Researcher: The target is a DUF1922 domain-containing protein from Thermoprotei: MYLIIACPRCGNYSVVRDTAKTHQCPYCGYVMRIEEASIIARAKNGKEARELILKLKTPRELRKRP

The starting antibody Fv, numbered sequentially along each chain (H: heavy, L: light, target residues unprefixed), is: VH: QVQLQESGAGLVKPSETLSLTCGVAGGSLGGYEWSWIRQPPGKGLEWIGEINYAGSTSYNPSLKSRVTISVDTSKSQFSLKLSSVTAADTAVYYCARAGLLGSTDGVIQYWGQGTLVTVSS VL: DIQMTQSPSILSASVGDRVTITCRASQSIGKELAWYQQKPGKAPTLVIYDASTLQSGVPSRFSGTESGTEFTLTISSLQPDDFATYYCQQYSGSTLTFGQGTKLEIK

Folding the sequences together gives this model.
């Protein structure tokens, strides 16, 4: 199981395993404790987690052809 | 099982703003698109637009200048505002959950019961 | 926007009949086509997605096929519960669009 979380410092989304205790934001370097992180979604595998991250910031008109 | 419930005023005056809220129960908001669809009495379905958990929106171009969809993740709610309404905006309004992942991206999986909004003086 | 043209507008049939409803897309949409059933006074419910995949709980008498830009919904042996209005919907484009509907009526 994977967690999609928002960084408390920069707000960017990243992926972490649900077994992790800490996570370093790949965008700003802030190290957070998972128990204190904002969990926005769960994904069953890494492929699904990557797809979700991509789509959370990409409206339909940018993901689909007009 | 996710449950969706529309609420808001059933009567709106011409030129004013139609405002609806959809309450979401029985599931998380993440991993989906949250949609509004409408149906004029006796007529077909029209997609209004959608929002995701991050607040990213997509709107039907025919309505885009008048539509705002928003999400309140703390209340598990999303909302519709449609400005400058006319009699042509009289319809049953549905909130819905659409898939976001894989082959379900754009498939409307669960629908609210719908609420009739009448635009009349 | 991708236009969906649905036919027929009204279909009269009897219990036990095999019925076919058609949608044509104005451009290629691959298999990104869903079918919905709507009964009077109720919200639509999903029947088929990905052109031919049955939604969970939908009876096997429902099927969907595609050929190019033409999509069909078939009910192999019509039951009383199947009298409803059916809509196709494409999700290939940036705007989600529906066919205008087919009302399936009892003869």
């Amino acid at each position: 199981m994977y967690l999609i979380i928002a960084c408390p410092r920069c707000g960017n989304y990243s992926v972490v395993r649900d077994t992790a205790k800490t996570h370093q934001c790949p965008y700003c370097g802030y190290v957070m404790r998972i128990e204190e992180a904002s969990i926005i979604a769960r994904a069953k595998n890494g492929k699904e987690a990557r797809e979700l991250i991509l789509k959370l910031k990409t409206p339909r008109e940018l993901r689909k052809r007009p | 099982q996710v449950q969706l419930q529309e609420s808001g005023a059933g009567l709106v005056k011409p030129s004013e703003t139609l405002s609806l809220t959809c309450g979401v129960a029985g599931g998380s908001l993440g991993g989906y698109e949250w949609s509004w669809i409408r149906q004029p009495p006796g007529k077909g379905l029209e997609w209004i637009g959608e929002i995701n958990y991050a607040g990213s929106t997509s709107y039907n171009p025919s309505l885009k200048s008048r539509v705002t969809i928003s999400v309140d993740t703390s209340k598990s709610q999303f909302s519709l505002k449609l400005s400058s309404v006319t009699a042509a905006d009289t319809a049953v309004y549905y909130c819905a959950r659409a898939g976001l992942l894989g082959s379900t991206d754009g498939v409307i999986q669960y629908w609210g019961q719908g609420t009739l909004v009448t635009v009349s003086s | 926007d991708i236009q969906m043209t649905q036919s027929p507008s009204i279909l009269s049939a009897s219990v036990g009949d095999r019925v076919t409803i058609t949608c044509r897309a104005s451009q290629s949409i691959g298999k990104e086509l869903a079918w919905y059933q709507q009964k009077p006074g109720k919200a639509p419910t999903l029947v088929i997605y990905d052109a031919s995949t049955l939604q969970s709980g939908v009876p096997s008498r429902f099927s969907g096929t595609e050929s190019g830009t033409e999509f069909t919904l078939t009910i192999s042996s019509l039951q009383p519960d199947d009298f409803a209005t059916y809509y196709c919907q494409q999700y290939s484009g940036s705007t989600l669009t529906f066919g205008q509907g087919t009302k399936l009526e009892i003869k």

Modeller: All structures and effects on binding here are computed, not measured.

Researcher: How does the first trial, Y to F at position H:53, affect binding?

Modeller: Predicted binding is unchanged. Either ring in this CDR-H2 position rests against I40, so the hydroxyl seems dispensable here. The starting design remains the reference, the best design so far, on which each edit is made.

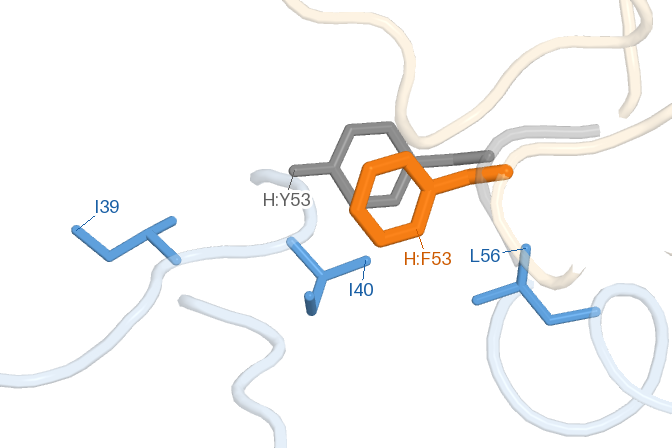
Y to F at H:53 near I39, I40 and L56, with the old side chain gray, the new one orange and target residues blue. Only one of the repeated predictions is pictured each time, with dashes for its possible hydrogen bonds; only those that persist from model to model count as bonds in the text.

Researcher: Does G to T at position L:93 give better affinity than the reference?

Modeller: Yes, far better predicted affinity, and this becomes the reference. In CDR-L3, glycine only grazes R60, K64 and R65, whereas threonine packs against R65 and P66, plausibly supporting the target's tail. Heavy-chain contacts shift too: H:Y53 gains G11 and Y13, while H:A54 loses Y13.

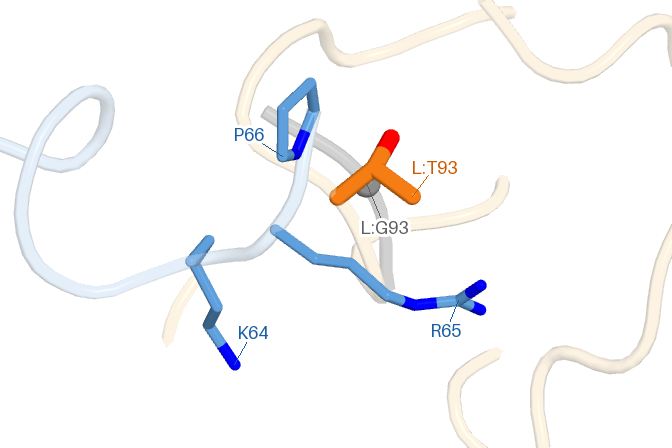
G to T at L:93 near K64, R65 and P66, with the old binder laid onto the new pose.

Researcher: Is I to E at position L:29 favourable?

Modeller: It is predicted to be neutral and is not kept. The CDR-L1 isoleucine scarcely reaches R65, and glutamate finds no steady partner. An acid near an arginine does not guarantee a salt bridge.

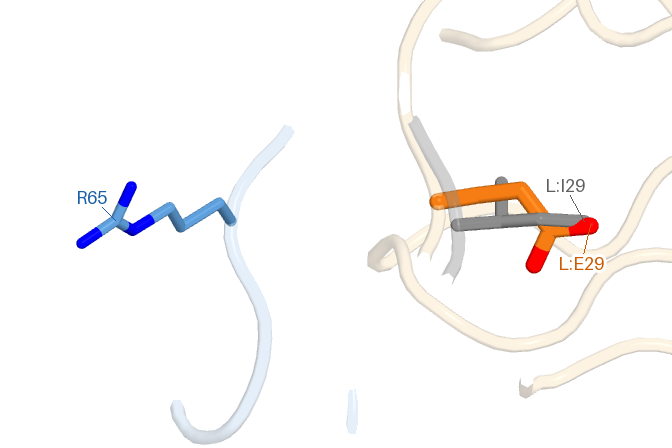
I to E at L:29, shown with R65.

Researcher: What is the outcome of S to N at position H:58?

Modeller: Greatly impaired binding is predicted, so serine stays. From CDR-H2, it hydrogen-bonds to the backbone of R60 and E61; asparagine merely leans on E61. Its longer side chain probably cannot reproduce that geometry. The salt bridge from H:D105 to K64 also disappears.

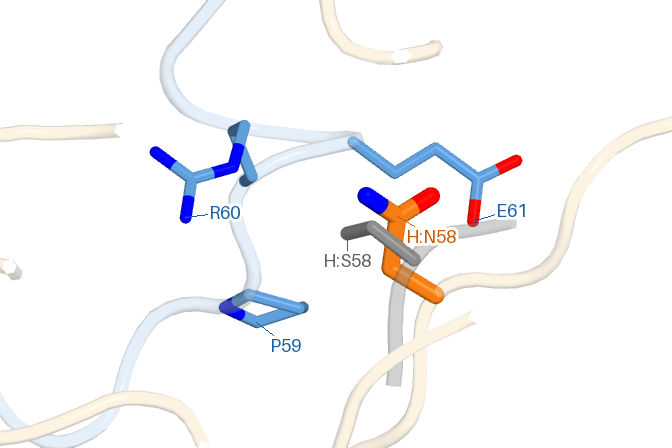
S to N at H:58 near P59, R60 and E61.

Researcher: Does L to Y at position L:96 raise affinity?

Modeller: No, modelled affinity is poorer, and leucine stays. Both residues pack against R60 from CDR-L3, and tyrosine adds a hydrogen bond to it. However, H:Y53 loses G11 and Y13, and H:S56 loses P59. The bulkier ring may shift the target at a cost that new contacts do not repay.

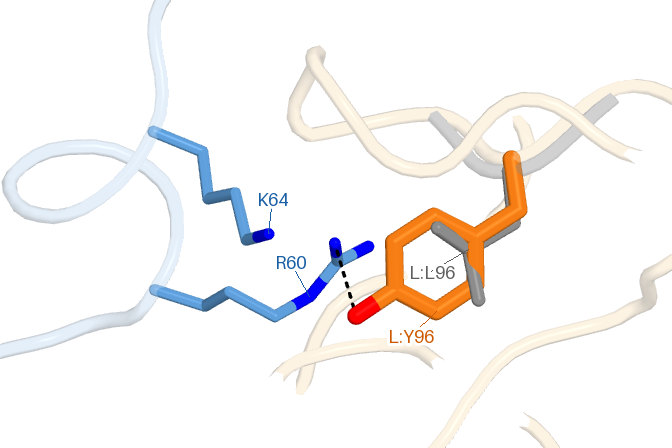
L to Y at L:96 near R60 and K64, with the old binder laid onto the new pose.

Researcher: Would you call S to T at position L:28 favourable?

Modeller: Neither favourable nor harmful in the prediction, so the reference stands. This CDR-L1 residue hydrogen-bonds to R65 through its own backbone, which both serine and threonine can do.

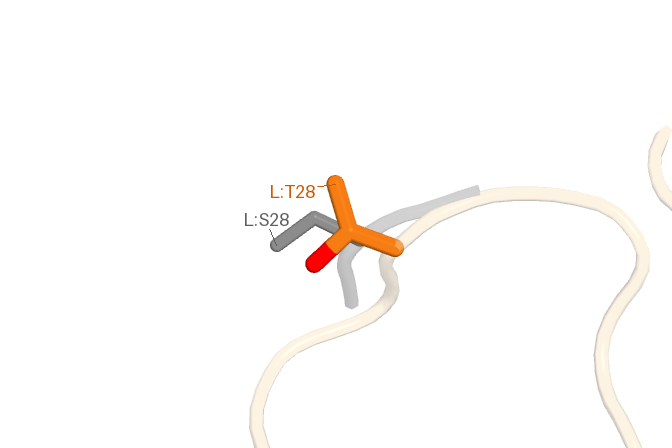
S to T at L:28, with no target residue close enough to draw.

Researcher: Characterise the effect of G to S at position H:30.

Modeller: Predicted binding improves, and the edit joins the reference. Glycine in CDR-H1 only brushes Y13 and I40. Serine packs against Y13 and hydrogen-bonds to the G11 backbone, while H:Y53 gains a bond to the C10 backbone and contact with N12. Securing this patch seems to outweigh H:L100 losing its hold on K55.

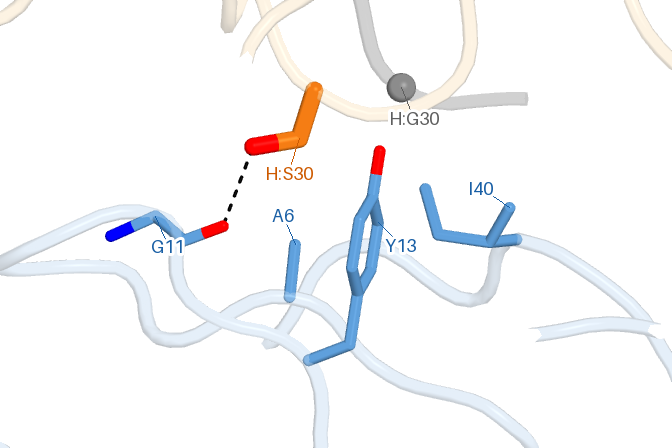
G to S at H:30 near A6, G11, Y13 and I40.

Researcher: Is affinity better with G to N at position H:99?

Modeller: No, computed affinity is about equal, and glycine stays. Both residues in this CDR-H3 position hardly meet R60, so the added amide gains no real partner on the target.

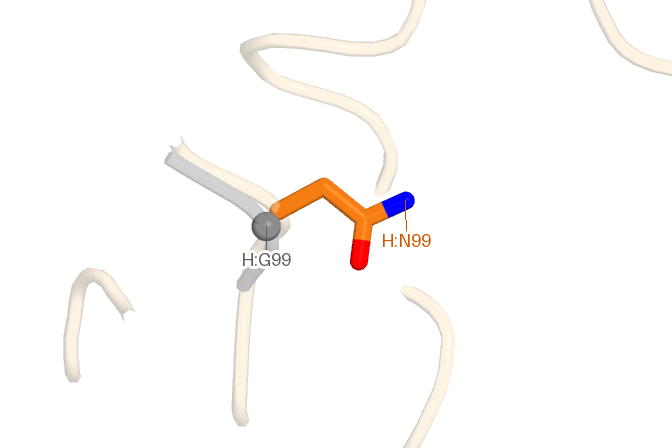
G to N at H:99, with no target residue close enough to draw.

Researcher: Is G to D at position H:106 a favourable change?

Modeller: No, it is predicted to be unfavourable and is dropped. Glycine here in CDR-H3 just skirts R60, whereas aspartate forms salt bridges with R60, R63 and K64. That looks attractive locally, but H:S30 and H:Y53 lose their bonds to the G11 and C10 backbone. The new bridges may draw the target away from that patch.

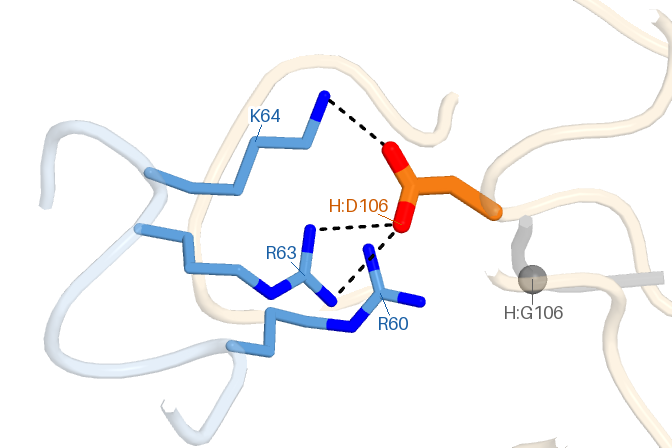
G to D at H:106 near R60, R63 and K64.

Researcher: What happens with D to L at position H:105?

Modeller: Predicted binding is severely impaired, so aspartate stays. This CDR-H3 acid forms salt bridges with K55, R60, R63 and K64. The leucine variant has no reliable modelled arrangement, leaving its contacts unknown, but the likely cause is a hydrophobic group replacing the charge that balances this basic cluster.

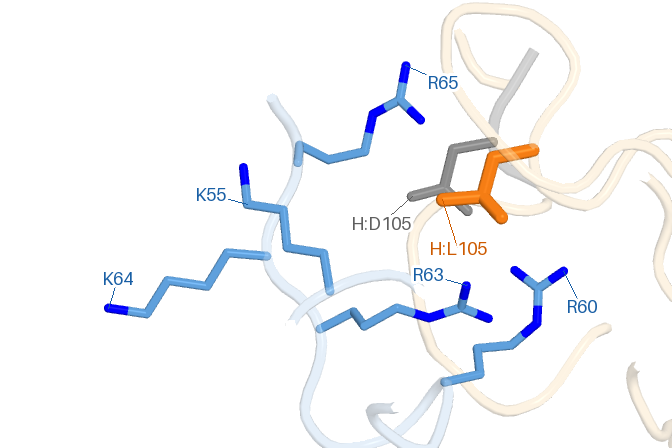
D to L at H:105, shown with K55, R60, R63, K64 and R65.

Researcher: Does G to N at position H:106 improve on the reference's affinity?

Modeller: No, predicted affinity is far poorer, and glycine remains. Asparagine turns a marginal contact with R60 into hydrogen bonds to R60 and R63, yet the bonds to G11 and C10 vanish again. Both side chains may displace the target, with aspartate's charge partly compensating.

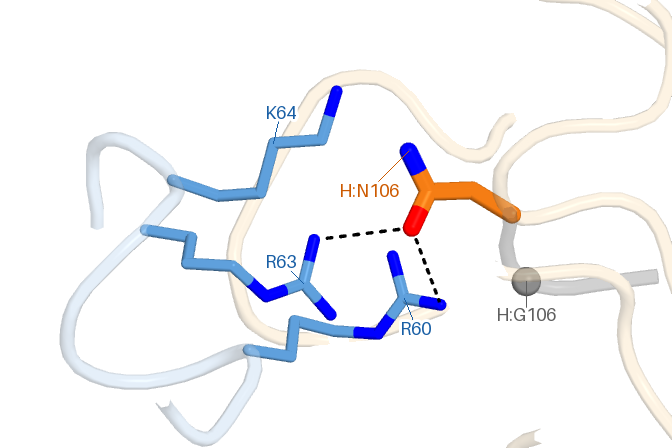
G to N at H:106 near R60, R63 and K64.

Researcher: Does Y to L at position H:53 favour binding?

Modeller: No, the prediction is unfavourable, and the edit is discarded. Tyrosine bonds to the C10 backbone and lies against G11 and N12; leucine retains only G11. A branched side chain probably covers this stretch less well than a flat ring.

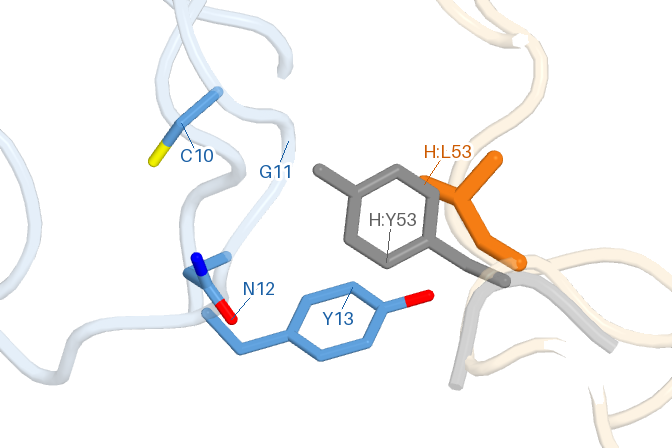
Y to L at H:53 near C10, G11, N12 and Y13.

Researcher: How does S to G at position L:94 fare?

Modeller: Modelled binding is greatly impaired, so serine is retained. In CDR-L3, it packs against R60 and shares a backbone-to-backbone hydrogen bond with R65. Glycine loses that bond and scarcely contacts R60. It has the necessary backbone atoms, so added flexibility may be responsible. H:S30 also loses G11 and Y13.

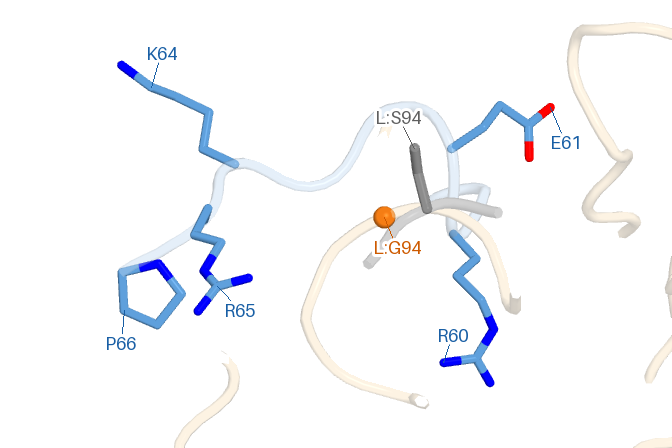
S to G at L:94 near R60, E61, K64, R65 and P66.

Researcher: Does S to G at position H:58 give better affinity?

Modeller: No, poorer affinity is expected, and the reference holds. The hydrogen bonds to the R60 and E61 backbone give way to a faint touch on E61, and framework residue H:K64 loses its salt bridge to E61. Both replacements remove serine's hydroxyl; asparagine may cost more because it also adds bulk.

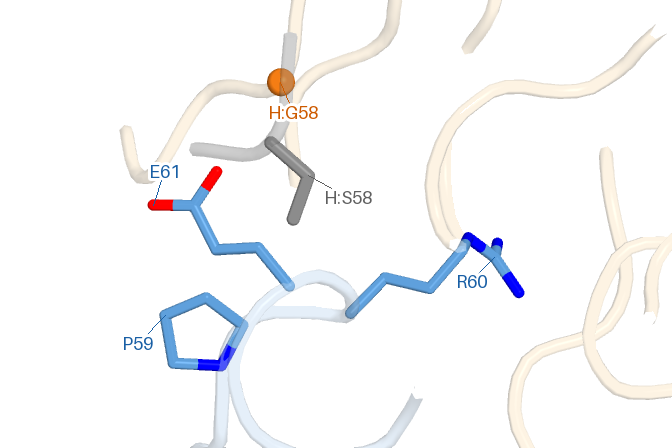
S to G at H:58 near P59, R60 and E61.

Researcher: Is E to W at position H:50 favourable?

Modeller: No, it is predicted to be strongly unfavourable, so glutamate stays. This CDR-H2 acid lies against R60 and forms a salt bridge with it. The tryptophan variant cannot be placed on the target with confidence, so lost charge pairing and crowding are only plausible explanations.

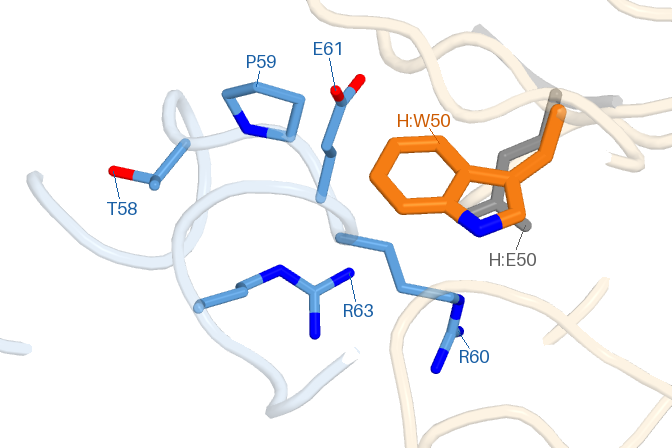
E to W at H:50 near T58, P59, R60, E61 and R63, with the variant laid onto the earlier design's pose.

Researcher: What does Y to F at position H:53 do on the current reference?

Modeller: Predicted binding improves, and the edit is kept. Phenylalanine gives up the bond to C10, retains G11 and N12, and adds packing against Y13. Elsewhere, L:Q27 gains a hydrogen bond to R65. The same edit is neutral when the ring rests on I40, so its value appears to depend on the surroundings that the intervening edits create.

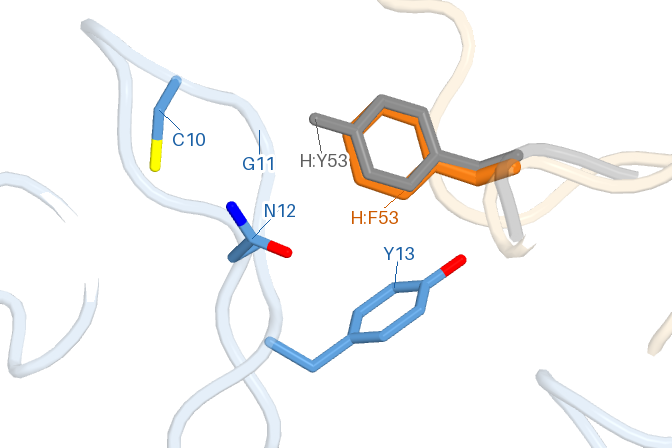
Y to F at H:53 near C10, G11, N12 and Y13.

Researcher: Which design is best overall?

Modeller: The one carrying L:T93, H:S30 and H:F53, predicted to bind far better than the start, with a confidently modelled interface: VH: QVQLQESGAGLVKPSETLSLTCGVAGGSLSGYEWSWIRQPPGKGLEWIGEINFAGSTSYNPSLKSRVTISVDTSKSQFSLKLSSVTAADTAVYYCARAGLLGSTDGVIQYWGQGTLVTVSS VL: DIQMTQSPSILSASVGDRVTITCRASQSIGKELAWYQQKPGKAPTLVIYDASTLQSGVPSRFSGTESGTEFTLTISSLQPDDFATYYCQQYSTSTLTFGQGTKLEIK

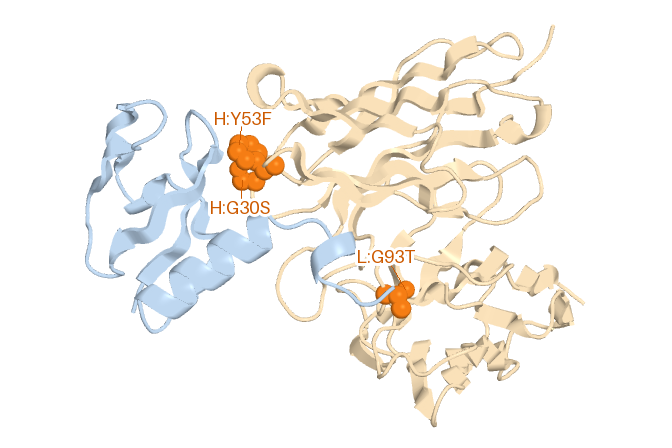
The final complex, with the target pale blue, the binder pale orange and side chains that differ from the start as orange spheres.

Researcher: What does this target want from a binder?

Modeller: The predictions favour acids facing its basic C-terminal stretch, above all H:D105 against K55, R60, R63 and K64, and H:E50 against R60. H:E33 and L:E32 also pair with R63 and K64 respectively, though no trial tests them.

Along the same stretch, they favour compact residues: serines at H:58 and L:94 for hydrogen bonds to the target's backbone, threonine at L:93 against R65 and P66, and leucine rather than tyrosine at L:96. At the patch from G11 to Y13, they favour serine at H:30 and an aromatic ring at H:53, preferably phenylalanine once the other two edits are present.

They argue against replacing the key acids with hydrophobic residues, trimming H:S58 or L:S94 to glycine, enlarging H:S58 to asparagine, or putting aspartate or asparagine at H:106. Extra bonds to R60 do not pay in these predictions when the hold around G11 loosens.